A protein surface that combines an exposed strand edge with oily side chains poses a double problem. A binder must supply hydrogen-bond partners for the backbone while fitting its own nonpolar groups against the patch alongside. The target here is such a case: a transposase DDE domain-containing protein from Micromonosporaceae, which may be shown as just one domain. All structures and binding effects below are computed rather than measured.

Target sequence: MLNAVEKVLSSLTGVLFVADAMYTQTGHAEQITSRGAHLLLQAKGNQPTLHAQLKTLPWAKIPVGDRTRDRGHGRKETRTIKAVTLQIPSGIAFPRAQQAARIIRTRTVDGKTSRETAYLVTSLTAADAQPTDLQR

Starting minibinder, 82 residues: MRPRISVRRRGLFRLEAPPGRRRLSIEVFPYPRGRSSLRPRPYSEASREIRREALLLALEILFPGHPVSARDRRAVDRVLRR

Computed backbone of the complex, before any changes:
Amino acid sequence: MLNAVEKVLSSLTGVLFVADAMYTQTGHAEQITSRGAHLLLQAKGNQPTLHAQLKTLPWAKIPVGDRTRDRGHGRKETRTIKAVTLQIPSGIAFPRAQQAARIIRTRTVDGKTSRETAYLVTSLTAADAQPTDLQR
Amino acid sequence: MRPRISVRRRGLFRLEAPPGRRRLSIEVFPYPRGRSSLRPRPYSEASREIRREALLLALEILFPGHPVSARDRRAVDRVLRR
């Protein structure tokens, strides 16, 4: 019997749920955050509703939060992240959303360059997580 | 169908549900605000119990409408003993 631990067991402080998911139901985000945990959703181009909402944020006006560069074996990769604290209403169908991020990965192999964009939304605040902490 | 629960590293679990390959990762992370004025909680006993409850919640999220079974609970407990 863990009744004396129910407050600790119902508290998931320090836990982050990361999903590739198309979680459109607010119940999951509420269930997670009500227990003191955080949620981070990654939206790719094949998740059109959330992806479209995140894509419309004014990324051009947001300064680069972090950039990393890796080189080796005839390959170059640059990863650039911008993060923004969301205003309420945010236009993002994610309850308790506090930050959104955009990660651009540019990869050059044999002179050919490819670019991949990913968007994130999370309940983590800027005080909880800096841009480098949001990289996935 | 049973979820696959794997441990990627200390404090990081991955749950995968076939079919459709729905995935959910669980991380334990430090609290930045606690580093400057408050100490983070120790990860000893509380972090194990927190991980257990997080895994049980993850199963509920991955399989909505399906109660977490005794077999699922045993699988979680096996993973945590590693």

The binder lays a strand along the target's Gly14 to Val18 and rests a helix against the target's Val15, Phe17 and neighboring helical residues. Each candidate makes substitutions in the parent, the best design up to that point, and is compared with it. Substitutions always refer to the binder.

## Candidate 1

How would Phe29Val + Leu57Asp change the interaction? The binder's Phe29 pairs its backbone with the target's Gly14 and touches target Leu16 and Leu124. On the binder's helix, Leu57 lies against target Phe17, Gln31 and Ile32.

Prediction: It would weaken it greatly, so the parent stays. No reliable binding pose emerges. Burying a carboxylate beside oily residues is probably costly, though the smaller valine may also contribute.

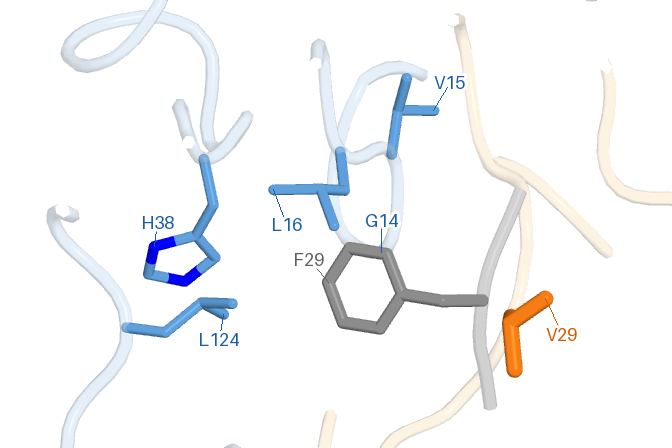
Phe29Val near target Gly14, Leu16 and Leu124, with the old side chain gray, the new one orange and target residues blue. The close-ups each come from a single predicted structure, whose polar contacts are dashed; the description keeps to bonds found in a majority of the models.

## Candidate 2

Is Phe29Leu + Ala54Gln positive, negative or null for affinity? The strand's Phe29 covers target Leu16 and Leu124, while the helix's Ala54 meets target Val15.

Prediction: Strongly negative, and the pair is dropped. The model cannot place the binder with confidence. A long, polar glutamine may fit poorly where only a methyl group sat, but neither substitution is tested alone.

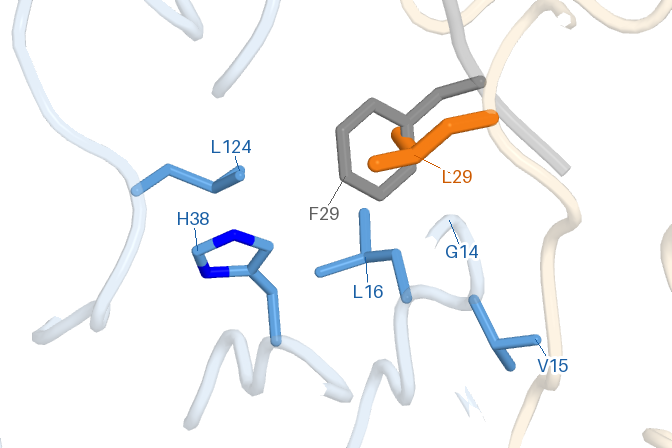
Phe29Leu beside target Gly14, Leu16 and Leu124.

## Candidate 3

Is Arg22Lys + Glu53Ile likely to gain or lose affinity? Arg22, in a binder loop, grazes target Tyr23, and the helix's Glu53 forms a salt bridge with target Arg35.

Prediction: Likely to lose a great deal, leaving the parent in place. The pose becomes uncertain. Lysine keeps arginine's charge whereas isoleucine cannot form the salt bridge, making position 53 the likelier cause.

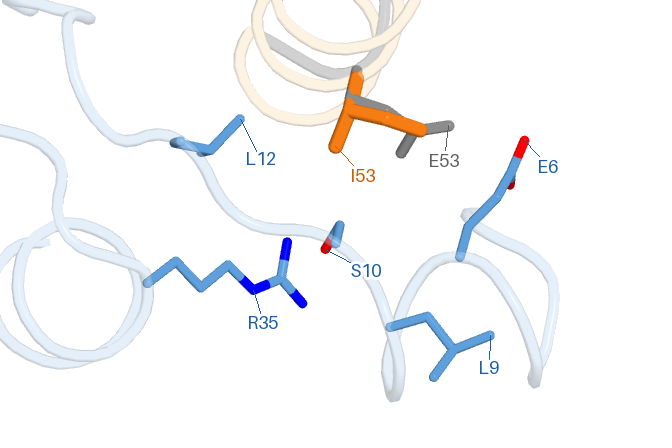
Glu53Ile with target Leu9, Leu12 and Arg35.

## Candidate 4

With Leu62Val, would the binder lose grip? Leu62 sits on the helix and only brushes target Tyr23.

Prediction: Yes, its grip would loosen, so leucine stays. Valine makes no consistent contact with the target. So faint a contact hardly explains the loss, though valine's poorer fit in helices might.

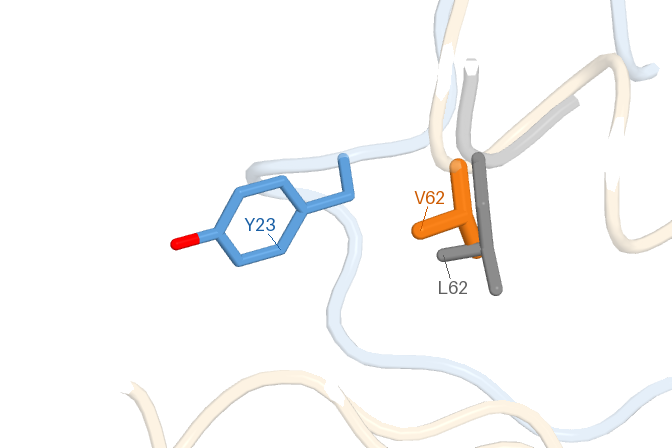
Leu62Val near target Tyr23.

## Candidate 5

Any binding benefit from Glu53Lys + Ala58Val? Both are on the binder's helix, where Glu53 pairs with target Arg35 and Ala58 lightly touches target Phe17.

Prediction: None. The pair is a major liability and is discarded. No dependable pose results. Lysine would face a like charge and valine adds bulk beside the aromatic ring, so either could be responsible.

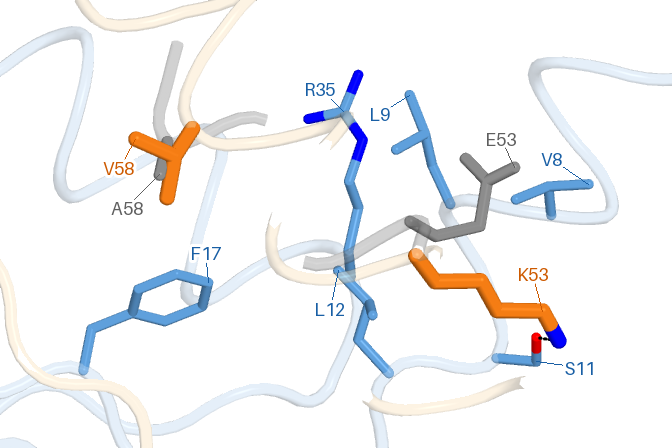
Glu53Lys + Ala58Val with target Leu12, Phe17 and Arg35.

## Candidate 6

How would Phe29Leu + Pro30Phe change the interaction? In the binder's strand, Phe29 bonds to the backbone of target Gly14 and touches target Leu16 and Leu124. Pro30 has no lasting target contact.

Prediction: It would strengthen it, and this becomes the parent. The strand slides by two residues: binder Glu27, Leu29 and Tyr31 now pair with target Val18, Leu16 and Gly14, respectively, replacing the old backbone bonds. Binder Phe30 settles on target Val15, and binder Val28 takes up contact with target Phe17 as binder Leu24 loses it.

Proline lacks a backbone NH and suits strands poorly, so replacing it may permit the new alignment. The credit still belongs to the pair.

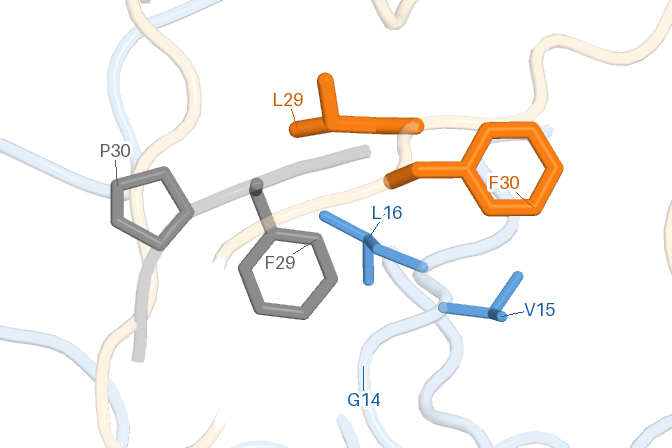
Phe29Leu + Pro30Phe along target Gly14, Val15 and Leu16, with the old binder laid onto the new pose.

## Candidate 7

Is Leu38Phe + Ala58Leu positive, negative or null for affinity? In this parent, the loop residue Leu38 rests on target Asp133, and the helix's Ala58 sits against target Phe17.

Prediction: Strongly negative, so neither is kept. The model finds no convincing arrangement. Both side chains grow, and crowding at either site is plausible.

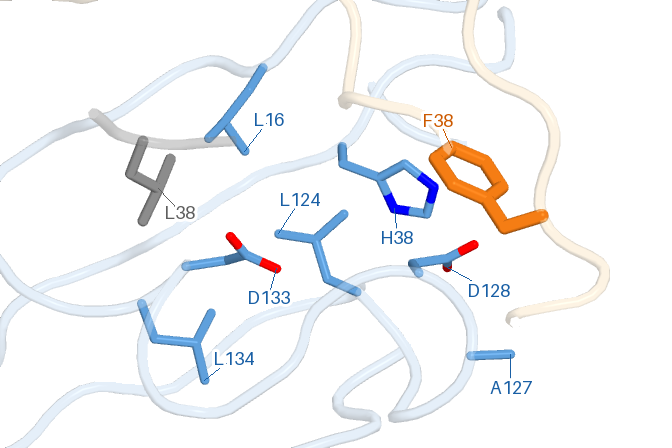
Leu38Phe near target Leu124 and Asp133, with the variant laid onto the parent's pose.

## Candidate 8

Is Glu27Tyr + Leu38Lys likely to gain or lose affinity? The strand's Glu27 bonds to the backbone of target Val18 and forms a salt bridge with target Arg136. Binder Leu38 contacts target Asp133.

Prediction: Likely to lose affinity, and the parent stands. Tyrosine keeps the backbone bond but gives up the salt bridge, while lysine only skims target Asp133 despite their opposite charges. Binder Ile26 and Tyr31 also lose contact with target Phe17 and Val15, respectively. New contacts from binder Leu24 and Leu62 apparently do not compensate.

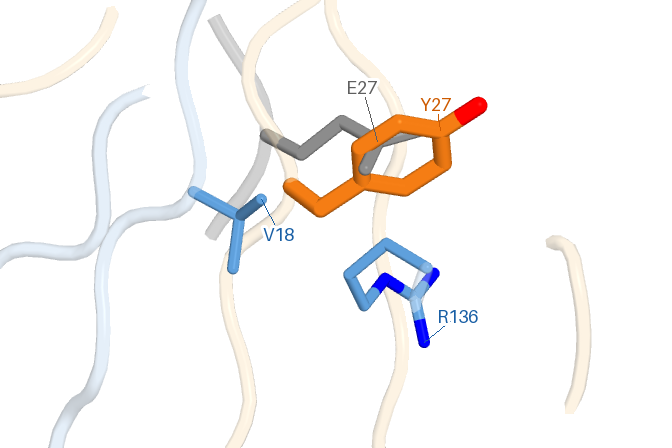
Glu27Tyr beside target Val18 and Arg136.

## Candidate 9

With Ala54Met + Leu57Ser, would the binder lose grip? On its helix, Ala54 touches target Val15, and Leu57 covers target Phe17 and Gln31.

Prediction: Yes, its grip would loosen sharply, and the pair is set aside. The binder has no well-defined position. Methionine may overfill one spot while serine leaves the other short of nonpolar surface.

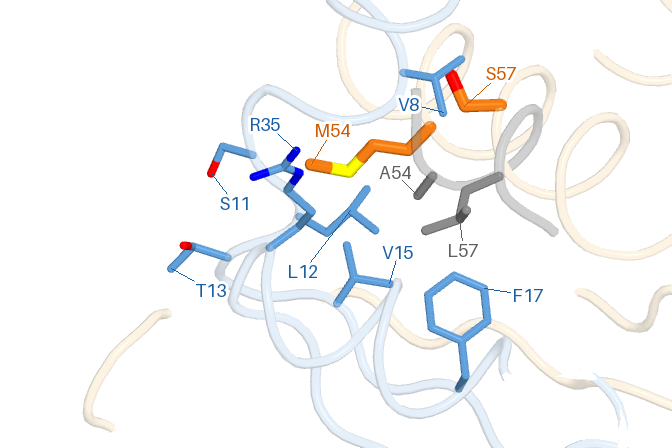
Ala54Met + Leu57Ser facing target Val15 and Phe17.

## Candidate 10

Any binding benefit from Phe30Glu + Glu53Phe? The strand's Phe30 lies on target Val15. The helix's Glu53 touches target Ser10 and pairs with target Arg35.

Prediction: None. It is a large liability, so the parent remains. Binder Glu30 finds no stable partner, and binder Phe53 leans on target Leu12 and Arg35 with no salt bridge. The pose moves, separating binder Leu57 from target Phe17, among other losses. The swap appears to mismatch the chemistry at both sites.

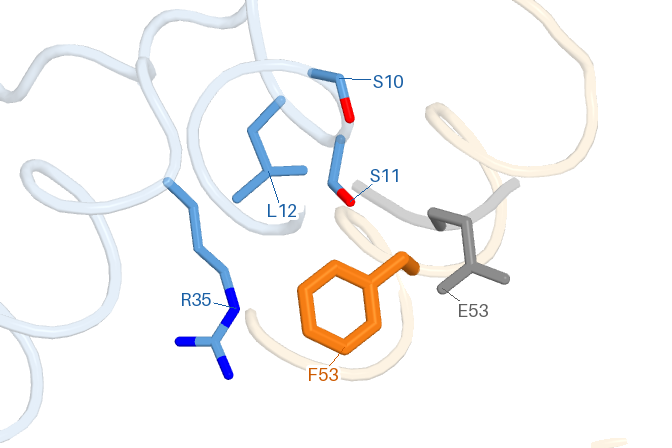
Glu53Phe with target Ser10, Leu12 and Arg35.

## Candidate 11

How would Arg33Pro + Ile50Lys change the interaction? Arg33, in a binder loop, touches target Thr13, and the helix's Ile50 meets target Leu12.

Prediction: It would strengthen it, making this the new parent. Binder Lys50 keeps the contact with target Leu12, adds target Val15, and hydrogen-bonds to target Thr13, including its backbone. Binder Pro33 makes no regular contact here. Lysine's greasy stem and polar tip seem suited to this border of the patch, though proline could help by stiffening the loop.

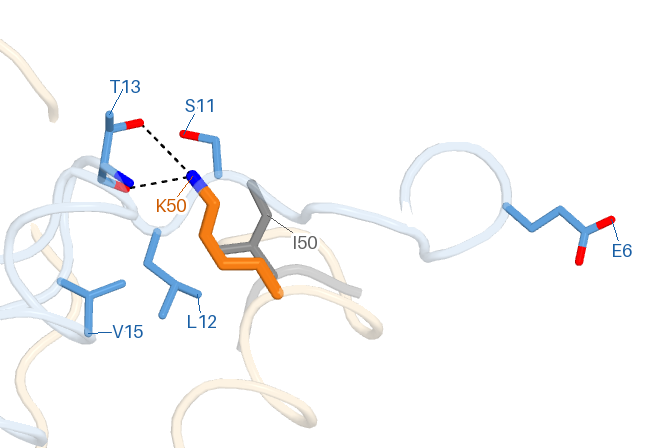
Ile50Lys with target Leu12, Thr13 and Val15.

## Candidate 12

Is Ala58Tyr positive, negative or null for affinity? The alanine's methyl group points from the binder's helix onto target Phe17.

Prediction: Strongly negative, so alanine stays. No trustworthy pose is found. This single substitution isolates position 58 and suggests there is too little room for a ring between the helix and the target.

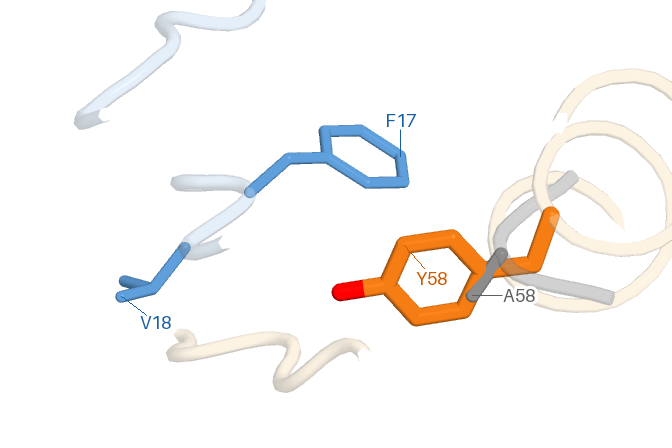
Ala58Tyr next to target Phe17 and Val18.

## Candidate 13

Is Leu24Arg likely to gain or lose affinity? Leu24 lies in the loop before the binder's pairing strand and has no persistent target contact in this parent.

Prediction: Likely neither. Affinity probably holds, and the parent is retained. Arginine reaches target Tyr23, but an exposed contact at the rim may be worth little.

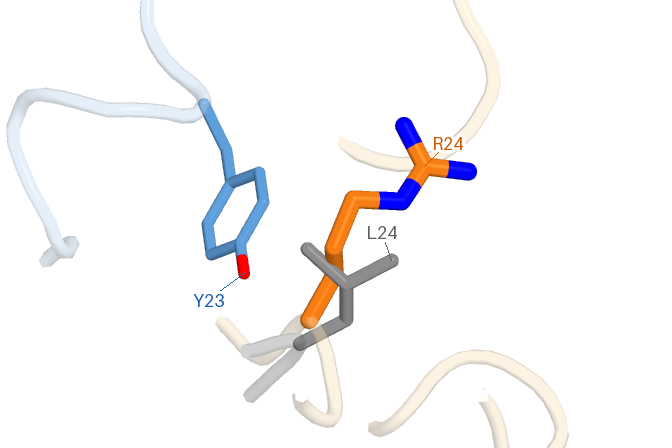
Leu24Arg beside target Tyr23.

## Candidate 14

With Ala54Pro + Ala58Pro, would the binder lose grip? These alanines, one helical turn apart, touch target Val15 and Phe17, respectively.

Prediction: Yes, its grip would loosen drastically, and both are rejected. The model cannot settle on a pose. Two prolines remove backbone hydrogen bonds within the helix and probably distort its contact face.

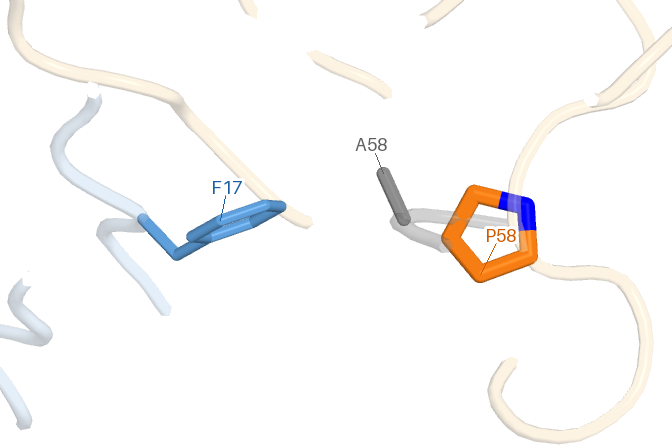
Ala58Pro near target Phe17, with the variant laid onto the parent's pose.

## Candidate 15

Any binding benefit from Ile26Gln + Phe30Met? Along the binder's strand, Ile26 touches target Phe17 and Ala19, and Phe30 touches target Val15.

Prediction: None. It is a serious liability and goes no further. Glutamine retains target Ala19 but loses target Phe17. Methionine still meets target Val15, while binder Lys50 loses a hydrogen bond to target Thr13. Thinner nonpolar cover over the target's strand is a likely cause, though the two effects cannot be separated.

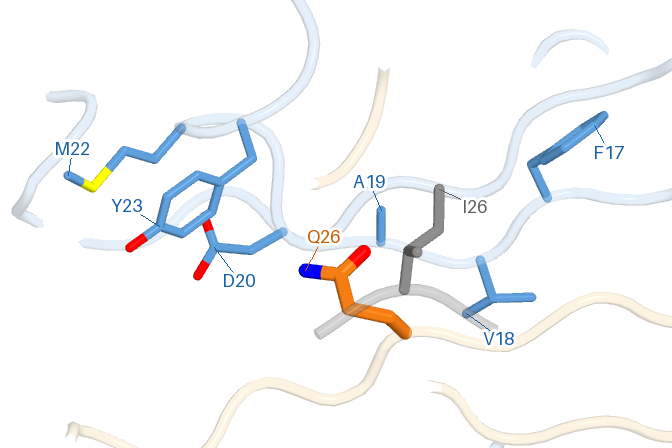
Ile26Gln with target Phe17, Ala19 and Tyr23.

## Candidate 16

How would Ser36Gly change the interaction? Ser36, in the loop after the binder's strand, makes glancing contact with target Asp128 and Asp133.

Prediction: It would strengthen it, and this becomes the parent. Glycine lightly skirts target Ala127 through Gln130 and Asp133. Its neighbor, binder Ser37, gains a backbone hydrogen bond with target Asp128, although binder Tyr31 loses contact with target Leu16. Glycine's flexibility probably lets the two loops pair.

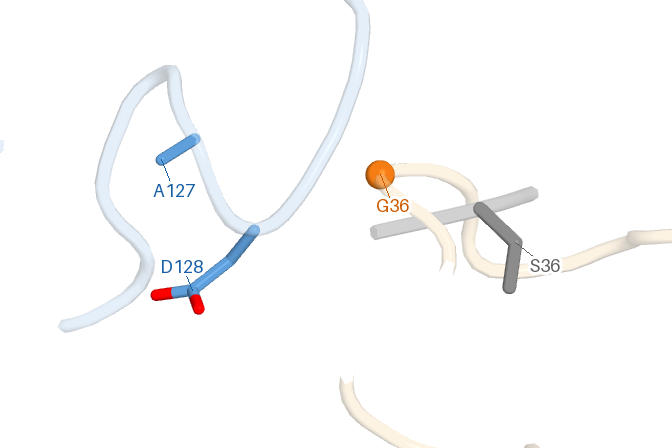
Ser36Gly near target Ala127 and Asp128.

## Candidate 17

Is Arg23Tyr + Tyr31Phe positive, negative or null for affinity? Both sit in binder loops. Arg23 grazes the target's Tyr23, while Tyr31 bonds to the backbone of target Gly14 and rests on that glycine and target Val15.

Prediction: Strongly negative, so the parent is unchanged. The new tyrosine still only grazes target Tyr23. Binder Phe31 keeps the old contacts and adds target Leu16, but binder Ala54 and Ile61 lose target Val15 and Phe17, respectively. The helix may sit less well, yet the local contacts do not explain why.

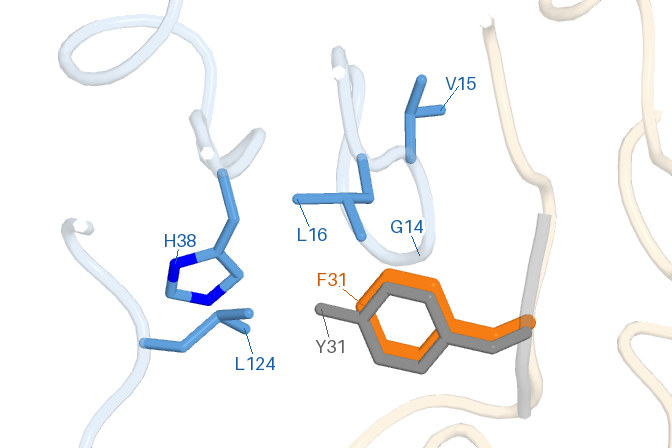
Tyr31Phe with target Gly14, Val15 and Leu16.

## Candidate 18

Is Ala58Phe likely to gain or lose affinity? Ala58 on the binder's helix still lies against target Phe17.

Prediction: Likely to lose a great deal, and alanine is kept. Once more, no credible pose appears. Phenylalanine fares as tyrosine did, which points to bulk as the problem more than tyrosine's hydroxyl.

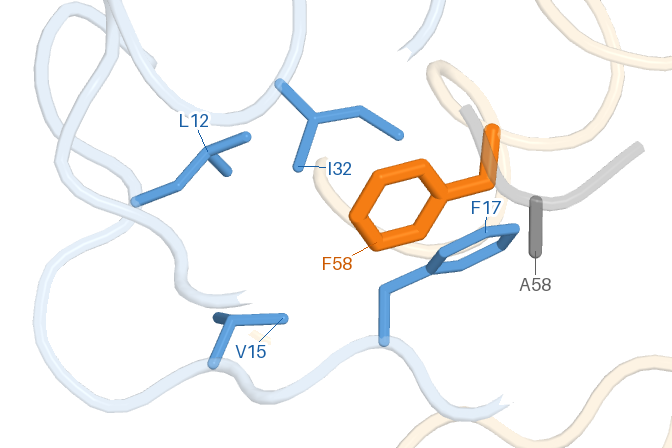
Ala58Phe among target Val15, Phe17 and Ile32.

## The design and its lessons

The best design is candidate 16, carrying Phe29Leu + Pro30Phe + Arg33Pro + Ser36Gly + Ile50Lys. It is predicted to bind far better than the starting design, with a confidently modelled interface.

Final sequence: MRPRISVRRRGLFRLEAPPGRRRLSIEVLFYPPGRGSLRPRPYSEASREKRREALLLALEILFPGHPVSARDRRAVDRVLRR

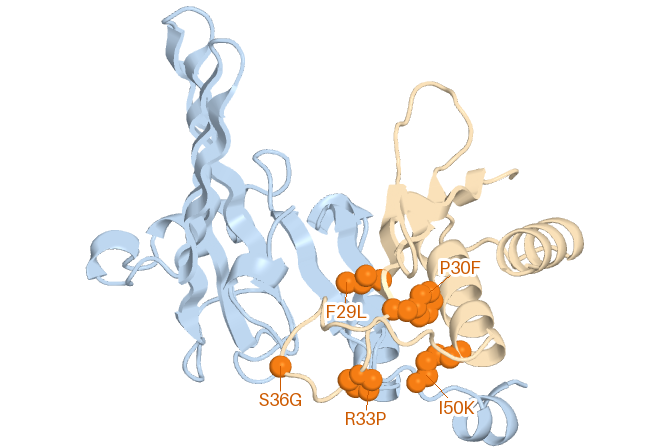
The final complex, with the target pale blue, the binder pale orange and side chains that differ from the start as orange spheres.

The predictions favor a strand whose positions 27, 29 and 31 pair with the backbone of target Val18, Leu16 and Gly14. Nonpolar binder side chains cover the patch alongside: Ile26, Val28, Leu57 and Ile61 on target Phe17, Leu29 on target Leu16, and Phe30 on target Val15. Binder positions 54 and 58 appear to need alanine's small size, with the most direct evidence at 58.

At the edges, the modelled interface favors binder Glu53 opposite target Arg35, and Lys50 reaching over target Leu12 to target Thr13. Glycine at binder position 36 seems to let Ser37 bond with target Asp128, while binder Leu38 rests on target Leu124, Ala129 and Asp133.

The predictions argue most clearly against rings at binder position 58. On evidence from paired substitutions, they also disfavor prolines within the contact helix, bulk at 54, polar residues at 26, 30 or 57, and removing the negative charge at 53.